The chemical problem on this DUF2203 domain-containing protein from an Omnitrophica bacterium is that oily and charged side chains lie close together. An antibody Fv must cover the first kind without stripping water from the second and leaving them unpaired. All structures and binding effects here are calculated, and only experiments could confirm them.

Target sequence: MNQLKTFTVEEANRLIPKLTEKVTEIQRLQQEILTKEVEIDALELVSAKGREKKPPRELAEEIEVYQECVDRYDSLIDEIYKMGCFLKDAEAGLVDFYAVYQGRVVYFCWKLGEERVGFWHEVGRGYAYREPLLQEGEKESSG

Starting Fv: VH: EVQLVESGGGLVQPGKSLKLSCEASGFTFRLASMHWVRQAPGRGLESVAYIRFLKIDKKYADAVKGRFTVSRDNAKNLLFLQMNILKSEDTAMYYCARIHGQDDYWGQGTMVTVSS VL: DIQMTQSPSSLPASLGDRVTINCQASQDIDEKLNWYQQKPGKAPKLLIYYANPLKDGVPSRFSGSGSGRDSSFTISSLESEDIGSYYCQQSDSPPYTFGPGTKLEIK

Backbone model:
Amino acid sequence: MNQLKTFTVEEANRLIPKLTEKVTEIQRLQQEILTKEVEIDALELVSAKGREKKPPRELAEEIEVYQECVDRYDSLIDEIYKMGCFLKDAEAGLVDFYAVYQGRVVYFCWKLGEERVGFWHEVGRGYAYREPLLQEGEKESSG
Amino acid sequence: EVQLVESGGGLVQPGKSLKLSCEASGFTFRLASMHWVRQAPGRGLESVAYIRFLKIDKKYADAVKGRFTVSRDNAKNLLFLQMNILKSEDTAMYYCARIHGQDDYWGQGTMVTVSS
Amino acid sequence: DIQMTQSPSSLPASLGDRVTINCQASQDIDEKLNWYQQKPGKAPKLLIYYANPLKDGVPSRFSGSGSGRDSSFTISSLESEDIGSYYCQQSDSPPYTFGPGTKLEIK
């Protein structure tokens, strides 16, 4: 309702290879950004304590590389949201999808490293409260 | 637990300066773009300043450009707002905030009153 | 700076009503829009980010939609704890500007 995009398990599963690629790269960029921030802080400290009144050329170049990493990091997060998915925790690799389950709107829940969507949780709750989707498969198997 | 704690507010005369601080904990501060947001009594929310991870990557609202400077100390998890040439219209509760998708955290604010 | 407008400015409603608040940006912001609730004397609380996902812990009676310049926020069945002010905020281009707010009151 009102343009809410919801996913079936199959629709969400089709995105997992692309999500795996993007979230993995997001995590790599997080580590690169942390490394660059440490390097830039060290260069700024040396520049501030030395004779130099302006940042050295090396510092300016490192800042530019850092900004490119941050821009790519932001772009990947934006791409995930444009796929209709919600990156809930980049470090843990948690992605939620709106879904209709047992007659109501919930989140399907996926974590980086899981081959498929196998869990759900209520919209008002998070990852710690997720439940297996096997109840639907169990009913069909029993039938 | 994420916490943002502002300090440094108070009563100040027009034309004077004041420096606000915000201490952050419970998240990776140096990977967080940060915001200062203010709210005059009985009024709406107004963005004031933005700083990305680097100290030089900053943006300001038009009303404060040239008077306010945002800065950060990533080693100490501190965010700052230097407010110069204060005016009565700068009277507001000042919030320190992290605003990025679901990563959205606000302090309780520090009150700045600019009064003659 | 991106200008944000918001309507209505004041919204009296009864418990159980469906409530809708509209927000418009001065330029295309895609889906980069947040909705906040603010109680008197408290910091704002994020309800919705990127136009429609709910922040964890936010009840499912809240919903949002929109893209481009126009967005809307809906409470499907108003509860007494929903009294307060509501703000949209664009998150496309810093500084992230807010709408002027909507004061929601129970009649």
């Amino acid at each position: 309702m009102n343009q809410l995009k919801t996913f079936t398990v199959e629709e969400a599963n089709r995105l997992i290879p692309k999500l795996t690629e993007k979230v993995t790269e997001i995590q790599r960029l997080q580590q690169e950004i942390l490394t660059k921030e440490v390097e830039i802080d060290a260069l700024e400290l040396v520049s501030a304590k030395g004779r130099e009144k302006k940042p050295p050329r090396e510092l300016a170049e490192e800042i530019e590389v850092y900004q490119e990493c941050v821009d790519r990091y932001d772009s990947l997060i934006d791409e995930i949201y444009k796929m209709g998915c919600f990156l809930k925790d980049a470090e843990a690799g948690l992605v939620d999808f709106y879904a209709v389950y047992q007659g109501r709107v919930v989140y399907f829940c996926w974590k980086l490293g899981e081959e498929r969507v196998g869990f759900w949780h209520e919209v008002g709750r998070g990852y710690a409260y997720r439940e297996p989707l096997l109840q639907e498969g169990e009913k069909e198997s029993s039938g | 637990e994420v916490q943002l704690v502002e300090s440094g507010g108070g009563l100040v005369q027009p034309g004077k300066s004041l420096k606000l601080s915000c201490e952050a904990s419970g998240f990776t501060f140096r990977l967080a773009s940060m915001h200062w947001v203010r709210q005059a009594p009985g009024r709406g929310l107004e963005s004031v300043a933005y700083i990305r991870f680097l100290k030089i990557d900053k943006k300001y609202a038009d009303a404060v450009k040239g008077r306010f400077t945002v800065s950060r100390d990533n080693a100490k998890n501190l965010l700052f707002l230097q407010m110069n040439i204060l005016k009565s219209e700068d009277t507001a509760m000042y919030y320190c905030a992290r605003i990025h998708g679901q990563d959205d955290y606000w302090g309780q604010g520090t009150m700045v009153t600019v009064s003659s | 700076d991106i200008q944000m407008t918001q309507s209505p400015s004041s919204l009296p409603a009864s418990l159980g009503d469906r409530v809708t608040i509209n927000c418009q940006a001065s330029q295309d912001i895609d889906e980069k829009l947040n909705w906040y609730q603010q109680k008197p004397g408290k910091a704002p609380k994020l309800l919705i980010y990127y136009a429609n996902p709910l922040k964890d812990g936010v009840p499912s009676r809240f919903s949002g939609s929109g893209s481009g310049r126009d967005s809307s926020f809906t409470i499907s069945s108003l509860e007494s704890e929903d009294i307060g002010s509501y703000y949209c905020q664009q998150s496309d281009s810093p500084p992230y500007t807010f709408g002027p707010g909507t004061k929601l009151e129970i009649k």

Numbering runs sequentially along each chain, not by an antibody scheme. Each mutant is built on and compared with the current lead, initially the starting Fv, which has no reliably modelled binding position.

What does heavy-chain L31->R do? Predicted binding is weaker. A hydrophobic CDR-H1 side chain becomes positively charged, but neither version docks convincingly, so no contact explains the loss.

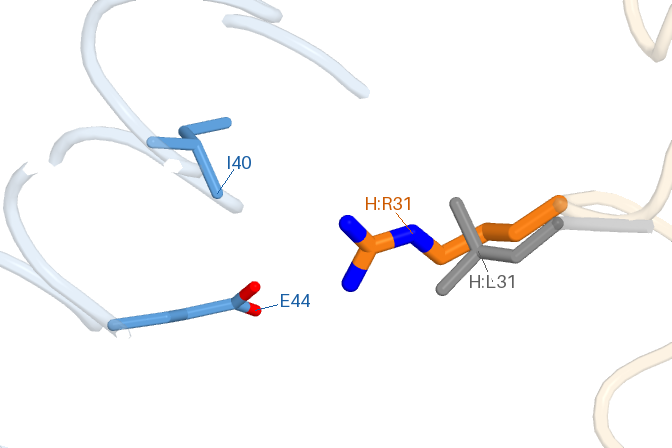
Heavy-chain L31->R with target I40 and E44; close-ups show old side chains in gray, new ones in orange and target residues in blue. In every panel, a dashed line is a polar contact in that particular model; the text follows the consensus of the predictions, so the two can differ.

How does heavy-chain T28->I + F53->M + G101->E + light-chain L54->D fare? It gives a predicted loss. The mutant adds two acids and removes an aromatic ring, but its placement remains too uncertain to assign a cause.

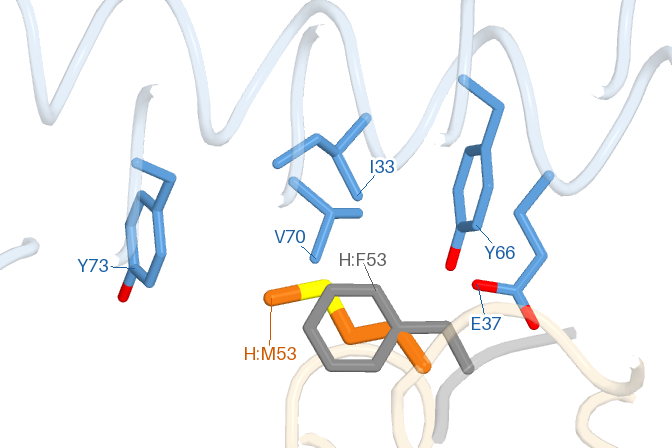
Heavy-chain F53->M with target I33, E37, Y66, V70 and Y73.

What follows from heavy-chain R52->M + F53->L + light-chain P53->L? Binding is predicted to weaken. Three aliphatic replacements in CDR-H2 and CDR-L2 yield no dependable interface to interpret.

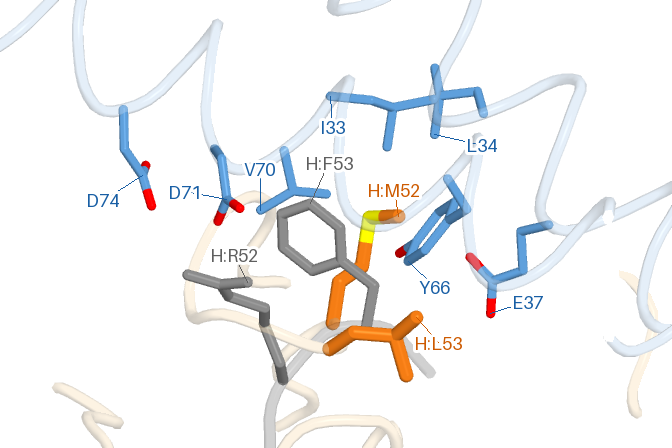
Heavy-chain R52->M + F53->L with target I33, L34, E37, Y66, V70, D71 and D74.

And heavy-chain L31->D + F53->G + D57->N + H100->Y? This is a predicted loss. All three heavy-chain loops change, yet the Fv still finds no clear position, so contacts offer no explanation.

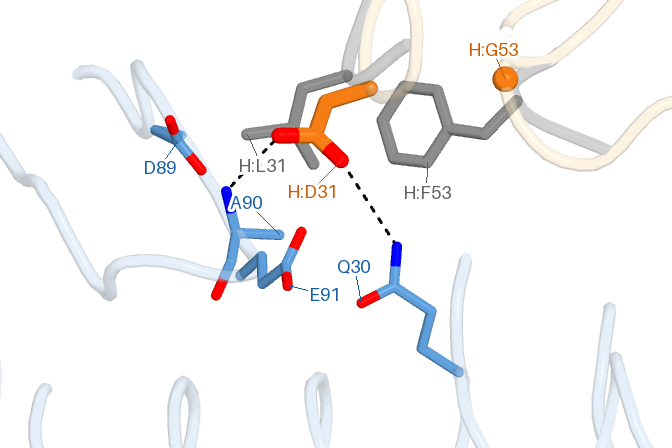
Heavy-chain L31->D + F53->G with target Q30, D89, A90 and E91.

What happens with light-chain P53->A? Predicted binding is stronger, and this mutant becomes the current lead. A credible complex appears, with the CDR-L2 alanine resting against target F86. Removing proline's ring may let the loop settle onto the target's strands, while a methyl group suits the aromatic neighbor.

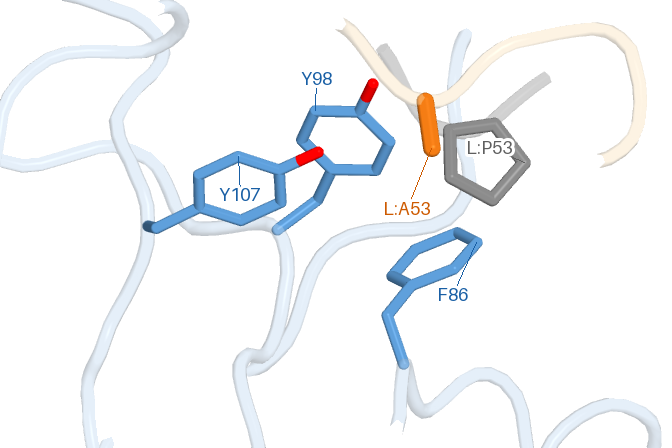
Light-chain P53->A with target F86, Y98 and Y107.

How does heavy-chain T28->K + R52->Y + light-chain Y49->E + D56->Y compare? Predicted binding is weaker, and the docking becomes unreliable. In the current lead, heavy-chain T28 hydrogen-bonds to target E91, and heavy-chain R52 pairs with target D74. Light-chain Y49 lies against target K88, with which light-chain D56 forms a salt bridge. Removing two charge pairs could be costly, though no mutation is isolated.

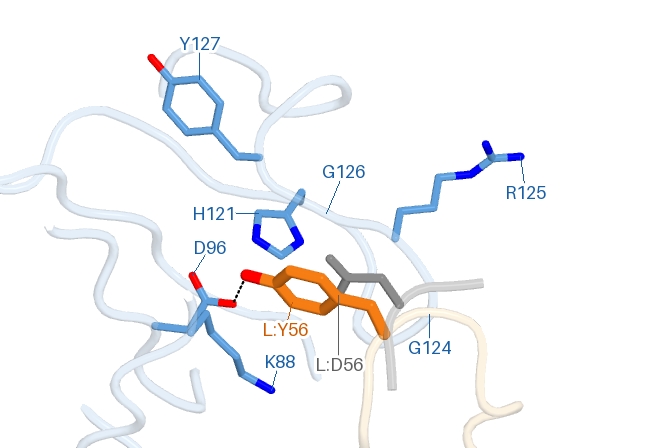
Light-chain D56->Y with target K88, D96, H121, G124, R125, G126 and Y127.

What comes of heavy-chain Q102->Y + light-chain L54->N + D56->N? The predicted loss is large, with no trustworthy complex left. Heavy-chain Q102 previously touches target K88, and light-chain L54 covers target V123. The asparagines remove that hydrophobic cover and the charge that light-chain D56 offers target K88, either of which may matter.

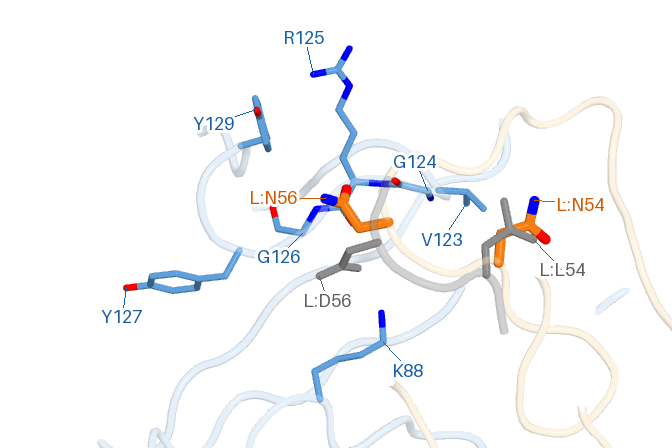
Light-chain L54->N + D56->N with target K88, V123, G124, R125, G126, Y127 and Y129.

What is the effect of heavy-chain Q102->F + light-chain Y49->F + N52->L? A predicted gain makes this the current lead. Heavy-chain F102 in CDR-H3 keeps target K88 and adds L87. Light-chain F49, a framework residue, extends from target K88 to Y81 and F86. Light-chain L52 also reaches target F86 while retaining a backbone hydrogen bond to target Y98. Together they plausibly bury this aromatic patch more fully.

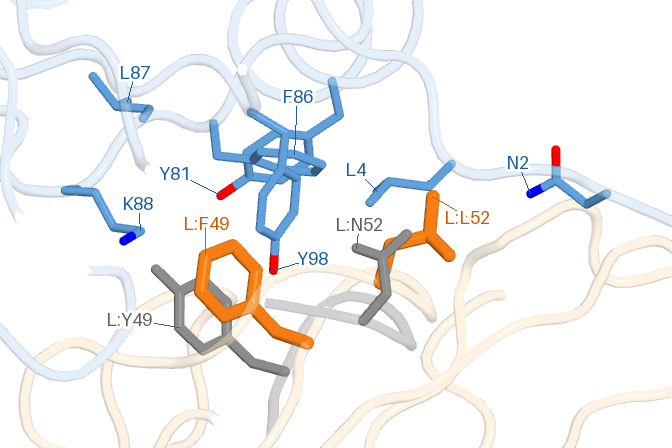
Light-chain Y49->F + N52->L with target N2, L4, Y81, F86, L87, K88 and Y98.

What about heavy-chain L54->S? Predicted binding is about unchanged, so the current lead stays. Leucine in CDR-H2 lies against target I63 and Y66; serine keeps Y66 and hydrogen-bonds to it and to target E37. The Fv shifts, bringing heavy-chain F53 onto target Q30 and L34 while CDR-H1 loses packing. These exchanges seem to cancel.

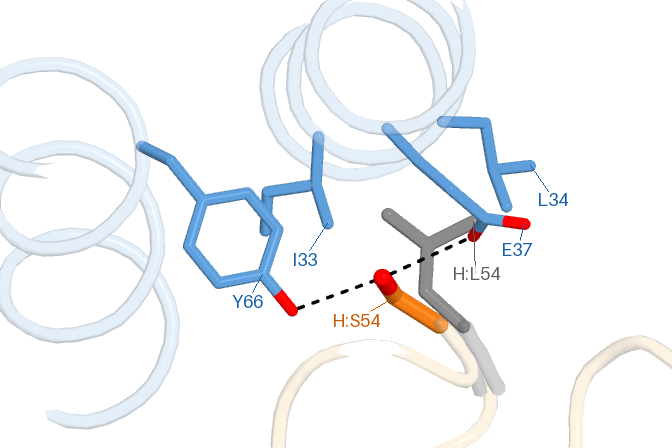
Heavy-chain L54->S with target I33, L34, E37 and Y66.

Where does light-chain Y50->I + L54->W lead? Predicted binding is much weaker, and the modelled position becomes uncertain. Beforehand, light-chain Y50 meets target Y81, while light-chain L54 touches target V123 and makes backbone hydrogen bonds to target K88, Y98 and Y107. Tryptophan may crowd this close fit, or the missing tyrosine ring may be responsible.

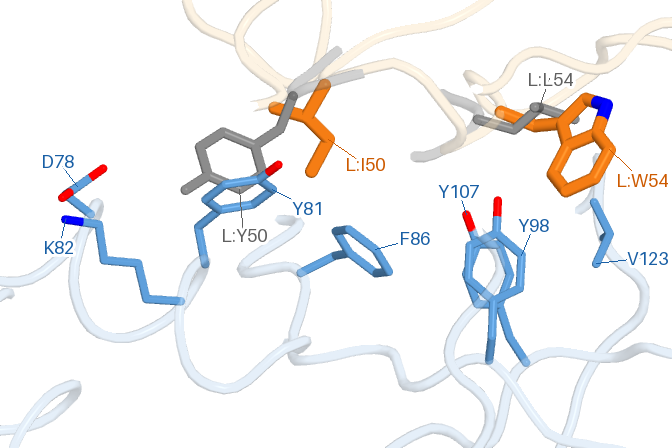
Light-chain Y50->I + L54->W with target D78, Y81, K82, F86, Y98, Y107 and V123.

How does heavy-chain R52->L + L54->S + H100->F + light-chain L52->N perform? Predicted binding is stronger, and the current lead takes all four mutations. Heavy-chain L52 keeps target V70 but gives up salt bridges to target D71 and D74. Heavy-chain F100 packs against target I77, whereas histidine only grazed target Y73. Heavy-chain S54 again bonds to target E37 and Y66 as the Fv shifts, and the restored light-chain N52 makes little contact.

Since the serine alone is roughly neutral, the gain probably needs the other changes, perhaps through better hydrophobic cover of the helices.

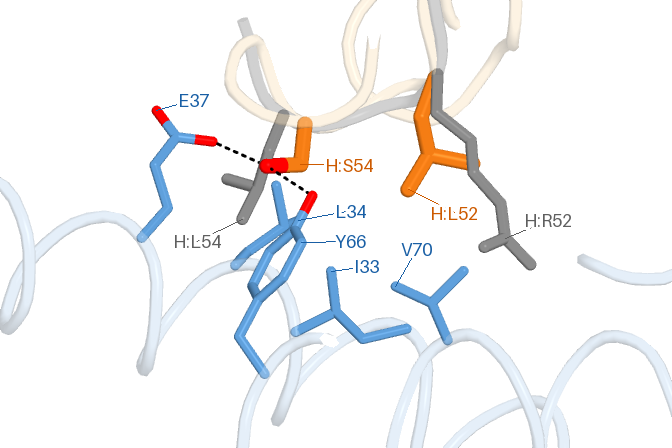
Heavy-chain R52->L + L54->S with target I33, L34, E37, Y66 and V70.

What does heavy-chain F53->L + K55->Y + light-chain Y50->T bring? It brings a large predicted loss, with no convincing docking. In the current lead, heavy-chain F53 spans target Q30, I33, L34 and Y73, and heavy-chain K55 pairs with target D41. Light-chain Y50 meets target Y81 and hydrogen-bonds to target D78. Shrinking two rings and removing a complementary charge may undermine several anchors together.

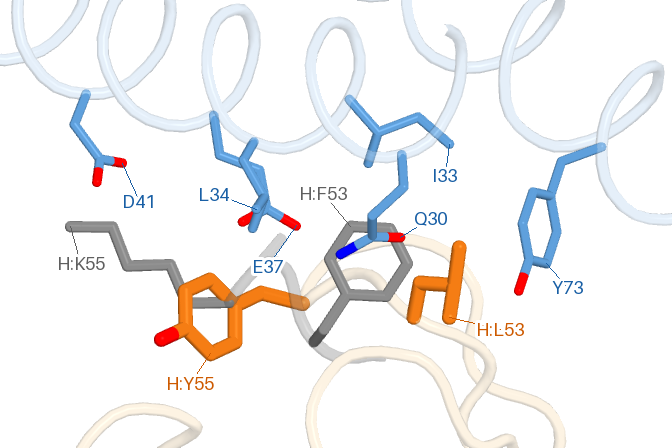
Heavy-chain F53->L + K55->Y with target Q30, I33, L34, E37, D41 and Y73.

What results from heavy-chain L52->Q + D57->Q + F102->S? Binding is predicted to be far weaker. All three new residues form hydrogen bonds, respectively to target Y66, Q67 and the K88 backbone. However, heavy-chain F102's packing on target F86 and K88 disappears, as does heavy-chain D57's on target Y66, and light-chain D30 approaches the like-charged target D78. Hydrogen bonds that merely replace those with water may not repay the lost burial.

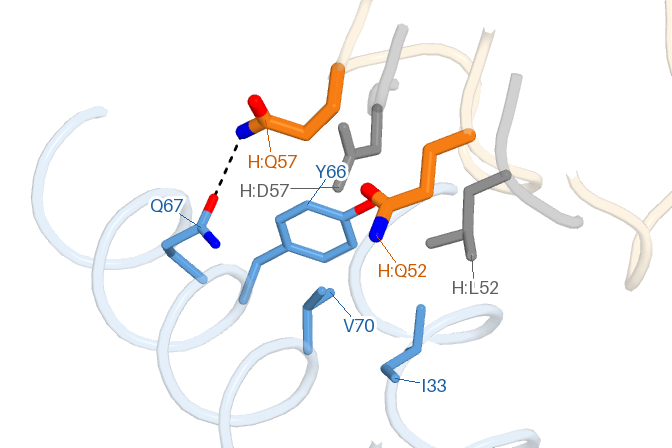
Heavy-chain L52->Q + D57->Q with target I33, Y66, Q67 and V70.

How does heavy-chain S54->R + light-chain F49->Y + Y50->L + L54->I turn out? The predicted loss is large. Arginine trades serine's hydrogen bonds for salt bridges to target E37 and D41, but heavy-chain L52 loses target V70, and heavy-chain F53 loses target Q30 and L34. Light-chain position 49 moves from target Y81 to F86, while light-chain positions 50 and 54 lose hydrogen bonds to target D78 and Y107, respectively. The new charge pairs apparently cannot offset this disturbance.

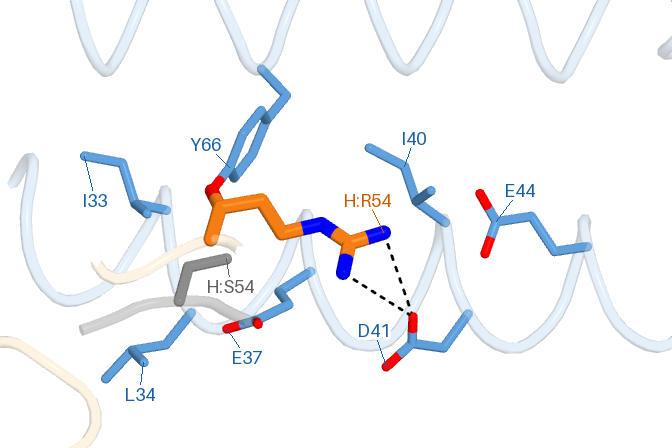
Heavy-chain S54->R with target I33, L34, E37, I40, D41, E44 and Y66.

What does heavy-chain T28->S + I56->L change? Predicted binding is stronger, and both mutations enter the current lead. Serine keeps threonine's hydrogen bond to target E91 without its packing, and leucine touches the same target E37, I40 and Y66 as isoleucine. Altered branching may ease the fit, but the contacts do not explain the gain.

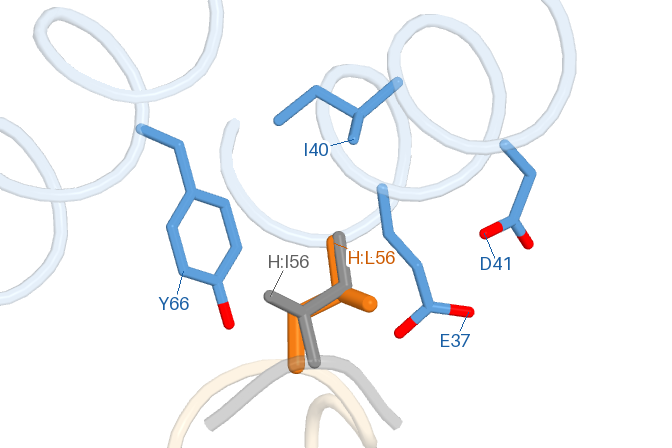
Heavy-chain I56->L with target E37, I40, D41 and Y66.

What happens with heavy-chain D57->N? Predicted binding is much weaker, and no reliable complex remains. Aspartate packs against target Y66 and shares a backbone hydrogen bond with it. Asparagine could in principle do both, so these contacts leave the loss unexplained; the carboxylate may support the loop's shape or charge balance.

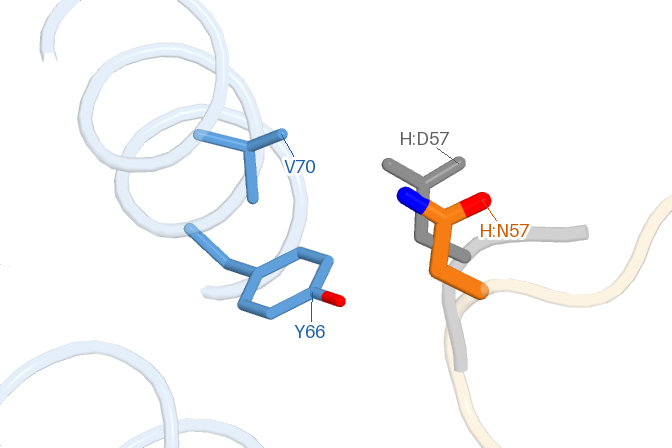
Heavy-chain D57->N with target Y66 and V70.

And heavy-chain F53->G? This gives a large predicted loss. The ring's contacts with target Q30, I33, L34 and Y73 give way to a backbone hydrogen bond with target Y66. The Fv shifts, and heavy-chain S54 and K55 lose their hydrogen bonds to target E37. Phenylalanine therefore seems both to fill a hydrophobic patch and to position its neighbors.

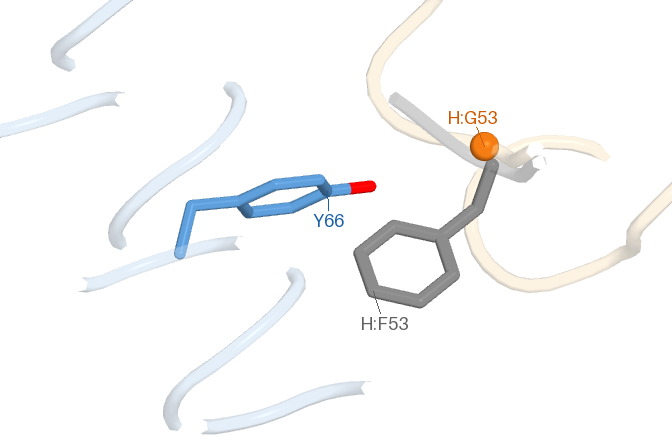
Heavy-chain F53->G with target Y66.

The best design overall carries heavy-chain T28->S + R52->L + L54->S + I56->L + H100->F + Q102->F + light-chain Y49->F + P53->A. Its interface is confidently modelled, and its predicted binding is far stronger than the starting Fv's.

Its sequence: VH: EVQLVESGGGLVQPGKSLKLSCEASGFSFRLASMHWVRQAPGRGLESVAYILFSKLDKKYADAVKGRFTVSRDNAKNLLFLQMNILKSEDTAMYYCARIFGFDDYWGQGTMVTVSS VL: DIQMTQSPSSLPASLGDRVTINCQASQDIDEKLNWYQQKPGKAPKLLIFYANALKDGVPSRFSGSGSGRDSSFTISSLESEDIGSYYCQQSDSPPYTFGPGTKLEIK

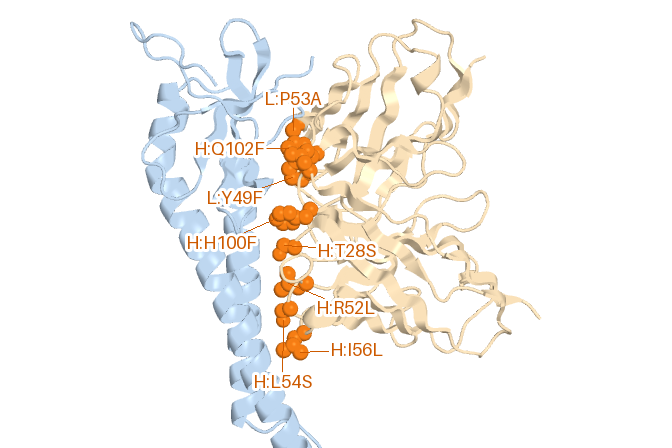
The whole final complex, with the target pale blue, the Fv pale orange and side chains that differ from the start as orange spheres.

On the target's helices, the predictions favor an aromatic heavy-chain F53 against target I33, L34 and Y73, with heavy-chain L52, L56 and F100 covering target V70, I40 and I77, respectively. Around target Y81, F86 and K88, they favor rings at heavy-chain 102 and light-chain 49 and 50, beside a small light-chain A53.

Polar partners complete the modelled interface. Heavy-chain S54 bonds to target E37 and Y66, heavy-chain D57 to target Y66, and heavy-chain S28 to target E91. Heavy-chain K55 pairs with target D41, and light-chain D30 and K32 with target K82 and D78. Light-chain L54 and D56 hold the edge at target Y98, Y107 and V123.

The clearest changes to avoid are stripping the ring from heavy-chain F53 and neutralizing heavy-chain D57. Combined mutants also caution against replacing light-chain Y50, L54 or D56, and against trading hydrophobic packing for extra hydrogen bonds or salt bridges.